A lone tryptophan stood out among the many leucines of this binding site, on a LuxR-family bacterial regulatory protein from Micromonospora. The binder was a miniprotein of 64 residues in two helices. All structures and outcomes here were model predictions, and none was tested experimentally.

Target sequence: MSTEVLSDDTENPSGDRGRDAAAARNVPLLNELRQAIAASQHDLDRAQRQLTEAGAELARWTDRASREAGTTLLVDGVPDAGEFRRLSARLCARDTEGCRLLHGDPADREPHAHPLPSPGDAGHRSVVGQARLEDPTYRQAVEEAVRSAHRVRVLPRLGTTMQLADGVALFSLQQPAGPAGLLMRHPELVALGTQLFEAAWADALPLGARRSTGADRPSEVQLQILRLAAVGAKDDTIARSLGRSTRWVRRHFELLEEQLGATNRMTLGIAAVRRGWI

Starting binder, the first working design: MTRKEKLDDIARKFEAVLRREGREAGEKAENSEHMFGEEGIQFVFNFMLEILLVWNAFMAIIRS

Here is the predicted structure of the unmutated complex.
Amino acid sequence: MSTEVLSDDTENPSGDRGRDAAAARNVPLLNELRQAIAASQHDLDRAQRQLTEAGAELARWTDRASREAGTTLLVDGVPDAGEFRRLSARLCARDTEGCRLLHGDPADREPHAHPLPSPGDAGHRSVVGQARLEDPTYRQAVEEAVRSAHRVRVLPRLGTTMQLADGVALFSLQQPAGPAGLLMRHPELVALGTQLFEAAWADALPLGARRSTGADRPSEVQLQILRLAAVGAKDDTIARSLGRSTRWVRRHFELLEEQLGATNRMTLGIAAVRRGWI
Amino acid sequence: MTRKEKLDDIARKFEAVLRREGREAGEKAENSEHMFGEEGIQFVFNFMLEILLVWNAFMAIIRS
């Protein structure tokens, strides 16, 4: 009955009426899926819930998509923390311009850490979320990296972790199930990720950079000290970070306390935040 | 250009690339005989999930 009519609009013989019928039944489902994806692109919270629910399926999906011929994948899944760490290190080692890292605030559960680029590598730049610097082990790693010419800046909040190195972007996924990361090679998307890094870098506070300007402005040095203190650095840590003595750091705290009318470090930090300095 | 305007511009360009890639993948699936049926649905679903994951990761940085 349907053989002569039901090859779609193609003139080629279709030997499989079952495939044609299945394709016709599947078009409404494909449209529903497309609509659901589009809606989720406009709702970050809903998209995050969908990602969480699909976490265990991501590894299976990425593995299947890699096997299909003629398809260019946007990302490759990185299956576990060990492979993630090795891949991150390999990409940074091959990069000739220096690794760029956005190291986001810690999640409630972090099944694995993103490594900082190796000490001794030149040209690396990182933006870290303020919460990361509350961890003394991480703070020590940053101090070691800075001694190796790694430049570090701080943002008050940073939502996720992205590394750019060797022409690719690597995202860290902090989910209890599923892949440890996503590797993205698409040139246009990597270029946009680079622009995002540079925007974050420009907004981030280097040691000593001003955050805002008012009628009474702190010096660059005073801003450097305030920003390090705000992320939990002790006086000797501040001194090492700035290449100064501890006595020098204490003197500048005294000047800041006088300027802002503060009597201790906590009230100094509150006063600085209220004035928009940090 | 303000920081918000710059970040919004980057997000818009990122979305445009993802929409183009999704459209091209869907067209390839529709034009391919071996992408009909359940295989075709699974391929499109998996690719759309990939788009969603990449979008979420990128936007989490922008909206922080």
């Amino acid at each position: 009955m349907s053989t002569e009519v039901l090859s779609d609009d193609t003139e080629n013989p279709s030997g499989d009426r079952g495939r044609d019928a299945a394709a016709a039944r599947n078009v409404p489902l494909l449209n529903e899926l497309r609509q659901a994806i589009a809606a989720s692109q406009h709702d970050l919270d809903r998209a995050q819930r969908q990602l969480t629910e699909a976490g265990a399926e991501l590894a299976r999906w990425t593995d299947r998509a890699s096997r299909e011929a003629g398809t260019t994948l946007l990302v490759d899944g990185v299956p576990d923390a060990g492979e993630f760490r090795r891949l991150s290190a390999r990409l940074c080692a091959r990069d000739t311009e220096g690794c760029r890292l956005l190291h986001g605030d810690p999640a409630d559960r972090e099944p694995h850490a993103h490594p900082l680029p190796s000490p001794g590598d030149a040209g690396h730049r990182s933006v870290v979320g303020q919460a990361r610097l509350e961890d003394p082990t991480y703070r020590q790693a940053v101090e070691e990296a800075v001694r190796s010419a790694h430049r570090v800046r701080v943002l008050p909040r940073l939502g996720t972790t992205m590394q750019l190195a060797d022409g690719v972007a690597l995202f860290s996924l902090q989910q209890p199930a599923g892949p440890a990361g996503l590797l993205m090679r698409h040139p246009e998307l990597v270029a946009l990720g680079t622009q995002l890094f540079e925007a974050a870098w420009a907004d981030a506070l280097p040691l000593g950079a001003r955050r805002s300007t008012g009628a009474d402005r702190p010096s660059e040095v005073q801003l450097q000290i305030l920003r390090l203190a705000a992320v939990g650095a002790k006086d000797d840590t501040i001194a090492r970070s700035l290449g100064r003595s501890t006595r020098w750091v204490r003197r500048h705290f005294e000047l800041l306390e006088e300027q802002l009318g503060a009597t201790n470090r906590m009230t100094l930090g509150i006063a600085a935040v209220r004035r928009g300095w940090i | 250009m303000t920081r918000k305007e710059k970040l919004d511009d980057i997000a818009r360009k990122f979305e445009a690339v993802l929409r183009r890639e999704g459209r091209e993948a869907g067209e390839k699936a529709e034009n391919s005989e071996h992408m009909f049926g359940e295989e075709g649905i699974q391929f499109v679903f998996n690719f759309m999930l990939e788009i969603l994951l990449v979008w979420n990761a990128f936007m989490a940085i922008i909206r922080s």

## Variant 1: R19G+L52V

Binder R19, in helix 1, grazed target A38, Q41 and H42, while L52, in helix 2, brushed target I37 and A47. Predicted binding was far weaker, and the variant could not be placed reliably. Glycine may have destabilized the helix, or valine may have packed poorly, but the swaps were not tried separately.

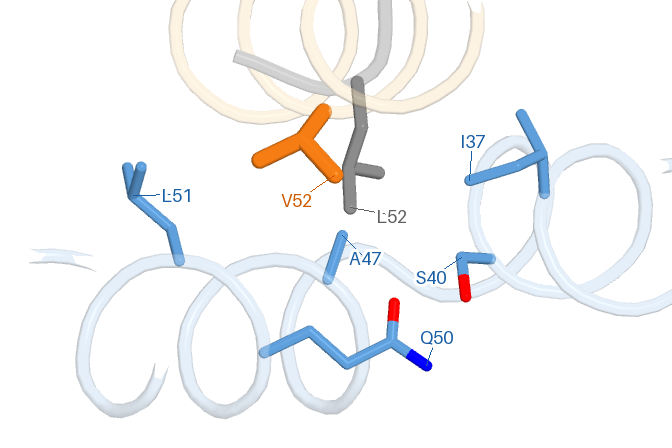
L52V near target I37, A47 and L51, with the old side chain gray, the new one orange and target residues blue. Throughout, dashed lines are the polar contacts of just the one model drawn; the discussion ignores those that don't recur across predictions.

## Variant 2: I62D

Near the end of helix 2, binder I62 rested against target L196. Aspartate made predicted binding far weaker. No dependable pose emerged, plausibly because burying a charge against leucine is costly.

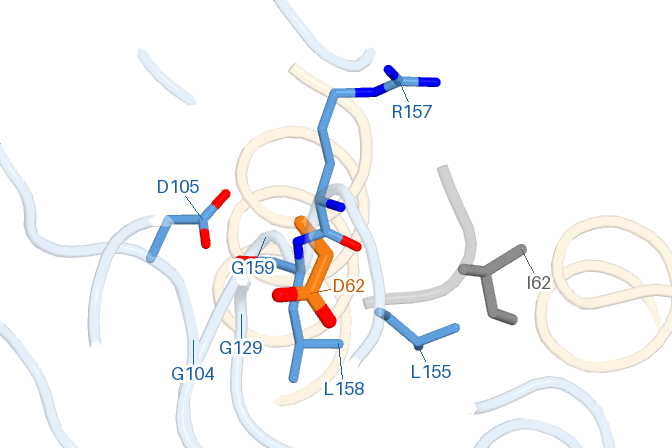
I62D overlaid on the earlier pose, near target L155, R157 and L158.

## Variant 3: F47R

Binder F47, in helix 2, lay against target L74. Predicted binding was stronger with arginine, and this became the working design. R47 kept the contact and hydrogen-bonded to the backbone of target T72, while a shifted pose brought binder M48 onto target L33. Arginine probably suited this loop by combining a greasy stem with a hydrogen-bonding tip.

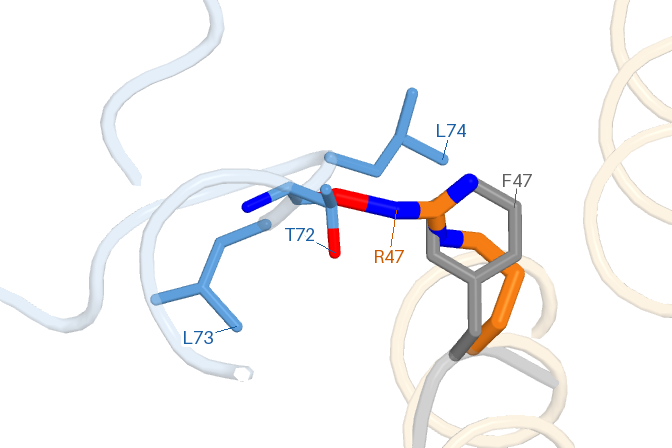
F47R beside target T72, L73 and L74.

## Variant 4: E39N

Binder E39, in helix 2, had no lasting contact with the target. The swap weakened predicted binding and was dropped. N39 also lacked a partner, although the binder moved and its F43 met target T71. These contacts did not explain the loss.

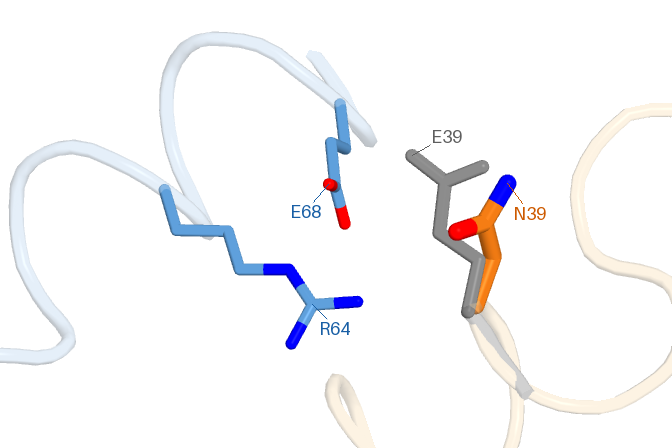
E39N with target R64 and E68.

## Variant 5: I51F

In the middle of helix 2, binder I51 only skimmed target L74. With phenylalanine, predicted binding was far weaker. The ring likewise just reached L74, but the pose changed and binder R47 lost its packing there. The extra bulk may have displaced the helix.

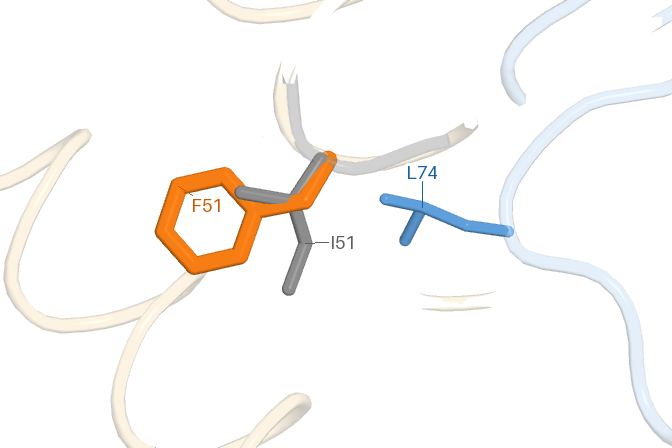
I51F beside target L74.

## Variant 6: L7F+R20E

In helix 1, binder L7 lightly touched target L196 and A199, and binder R20 formed a salt bridge with target E188. Together the swaps left predicted binding far weaker, with no trustworthy pose. Charge reversal likely turned attraction into repulsion, though crowding by the new ring could also have contributed.

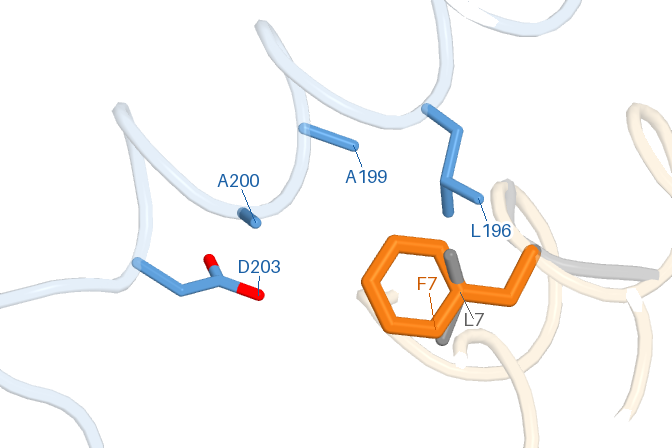
L7F overlaid on the earlier pose, near target L196, A199, A200 and D203.

## Variant 7: R3Y+F45E

Binder R3, early in helix 1, leaned on target D203 and formed a salt bridge with it. Binder F45, in helix 2, had no consistent partner in the working design. Predicted binding grew stronger, and both swaps were carried forward.

Y3 lay across target A199, A200 and D203, while E45 made no regular contact. In the altered pose, binder V44 met target L29 and binder E50 hydrogen-bonded to the backbone of target V75, although binder R19 approached the like-charged target R34. The small alanines may have offered the ring a shelf, but neither swap could be credited alone.

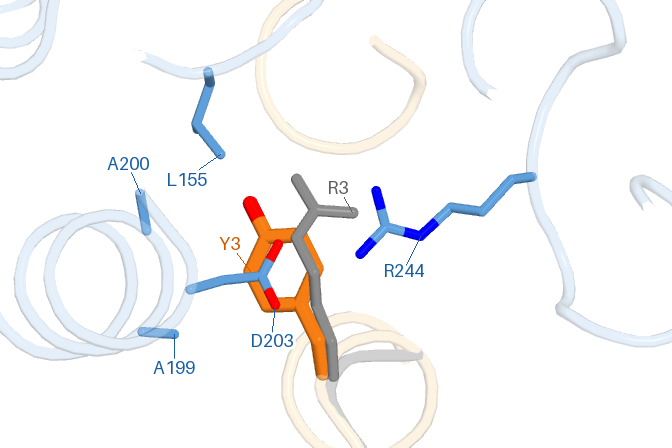
R3Y with target A199, A200 and D203.

## Variant 8: F36S

F36 sat in the loop between the binder's helices, without a persistent target contact. Serine gave stronger predicted binding and joined the working design. It found no partner either, but the binder resettled. Its L49 gained target L58, its L53 traded target L51 for G55, and its V44 and I51 left target L29 and L33, respectively. A small polar residue perhaps suited the loop better and helped indirectly.

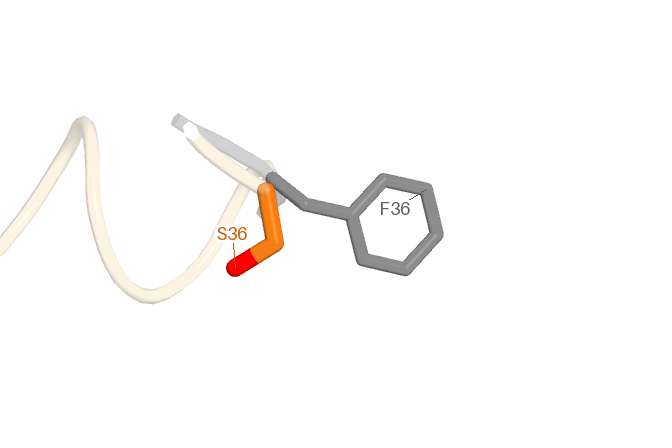
F36S, with no target residue close enough to draw.

## Variant 9: F14Y

Binder F14, in helix 1, nestled against target L189 and L192. Predicted binding was essentially unchanged, so the swap was not kept. Y14 held the same leucines, suggesting that the hydroxyl was tolerated. As the pose adjusted, binder E15 touched target I37 and hydrogen-bonded to target Q41, and binder I41 reached target R25, without net benefit.

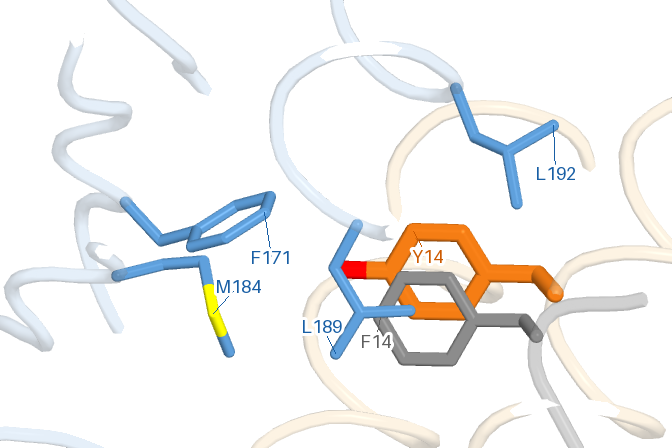
F14Y among target F171, M184, L189 and L192.

## Variant 10: G22H

Binder G22, in helix 1, made no sustained contact with the target. Histidine left predicted binding about the same, and the working design stood. H22 did not engage the target either, which probably explained the indifference.

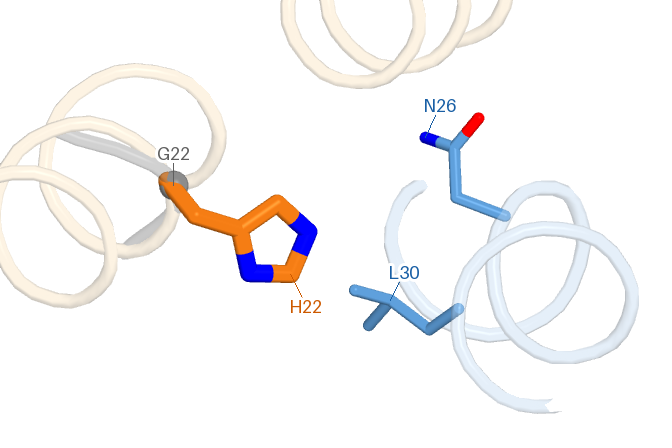
G22H with target N26 and L30.

## Variant 11: L52K

Binder L52, in helix 2, now pressed against target L33. Little changed in predicted binding, and leucine stayed. K52 formed a salt bridge with target E32, and binder F58 gained target M162, F171 and M184. However, binder L49 lost target A54, and binder L53 lost target G55 and L182. Gains and losses apparently cancelled.

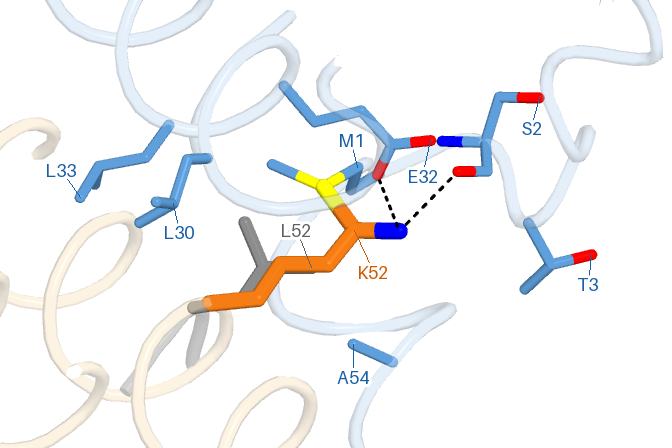
L52K near target L30, E32 and L33.

## Variant 12: I51M

Binder I51 made only glancing contact with target L30 and L74 at this stage. Predicted binding came out weaker with methionine. M51 still grazed L74, but binder E50 lost its hydrogen bond to the backbone of target V75, and binder L53 left target L182. Since phenylalanine also did harm, isoleucine's compact, branched shape may have helped seat the helix.

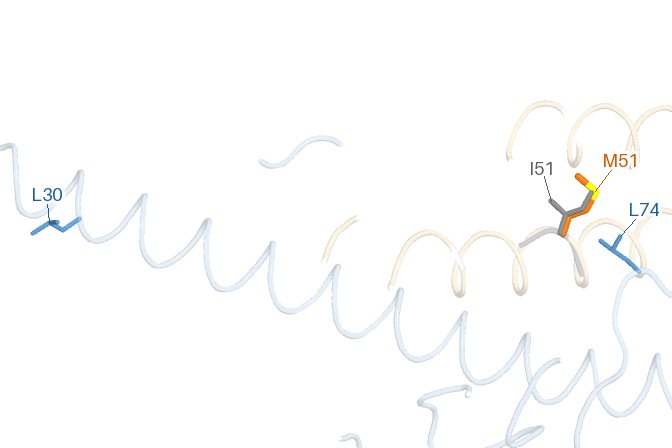
I51M with target L30 and L74.

## Variant 13: F14L

Binder F14 still lay against target L189 and L192. Leucine strengthened predicted binding and entered the working design. L14 retained only L192, and the binder shifted so that its I51, L52 and L53 gained target I37, A47 and W61, respectively. Binder V17 and L18 left target L189, and binder E21 stopped packing against target H186. Unlike either aromatic ring, the smaller side chain may have let helix 2 settle more snugly.

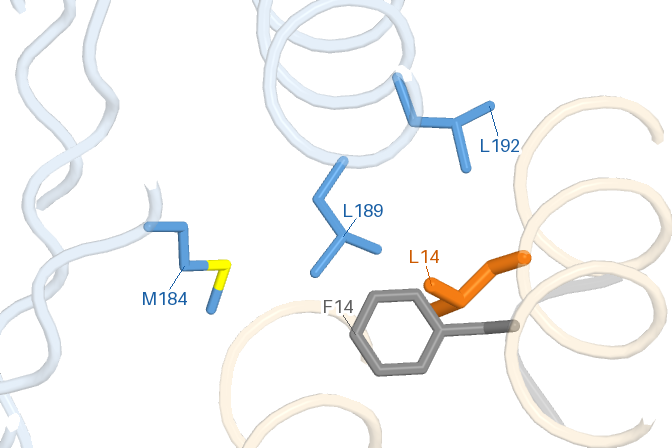
F14L near target M184, L189 and L192.

## Variant 14: Q42D

Binder Q42, in helix 2, just reached target R64. Predicted binding held roughly level, and the swap was set aside. D42 formed no stable contact, despite its opposite charge. The pose moved and binder I51, L52 and L53 lost their newly gained contacts, suggesting that those alone did not explain the benefit of F14L.

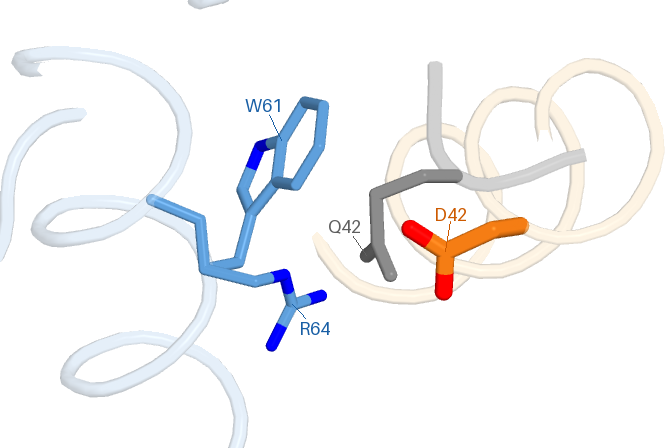
Q42D with target W61 and R64.

## What the predictions favored

The best design was variant 13, carrying R3Y+F14L+F36S+F45E+F47R. Its predicted binding was far stronger than the starting binder's, and its interface was modelled with confidence.

Final binder: MTYKEKLDDIARKLEAVLRREGREAGEKAENSEHMSGEEGIQFVENRMLEILLVWNAFMAIIRS

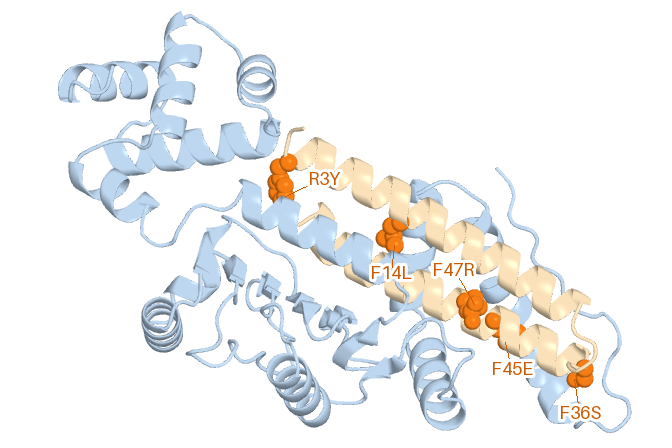
The final complex, with the target pale blue, the binder pale orange and side chains that differ from the start as orange spheres.

The predictions favored a broad hydrophobic face. Binder I10, L14, F58 and I61 covered the target helix bearing L192 and L196, while binder L49 and L53 met the site's tryptophan, W61. Leucine outperformed aromatic rings at binder position 14, and isoleucine beat both alternatives at 51.

Polar side chains complemented that face. Binder R47 and E50 bonded to the backbone of the target loop from T72 to V75, and binder R20 and R63 paired with target E188 and D45. Serine was preferred at binder position 36, as was tyrosine at 3 together with glutamate at 45.

The predictions argued against aspartate at binder position 62, asparagine at 39, longer or bulkier residues at 51, and the pairs R19G+L52V and L7F+R20E. Overall, they favored well-fitting nonpolar side chains in the center, with polar ones placed to reach the target's exposed backbone and acidic rim.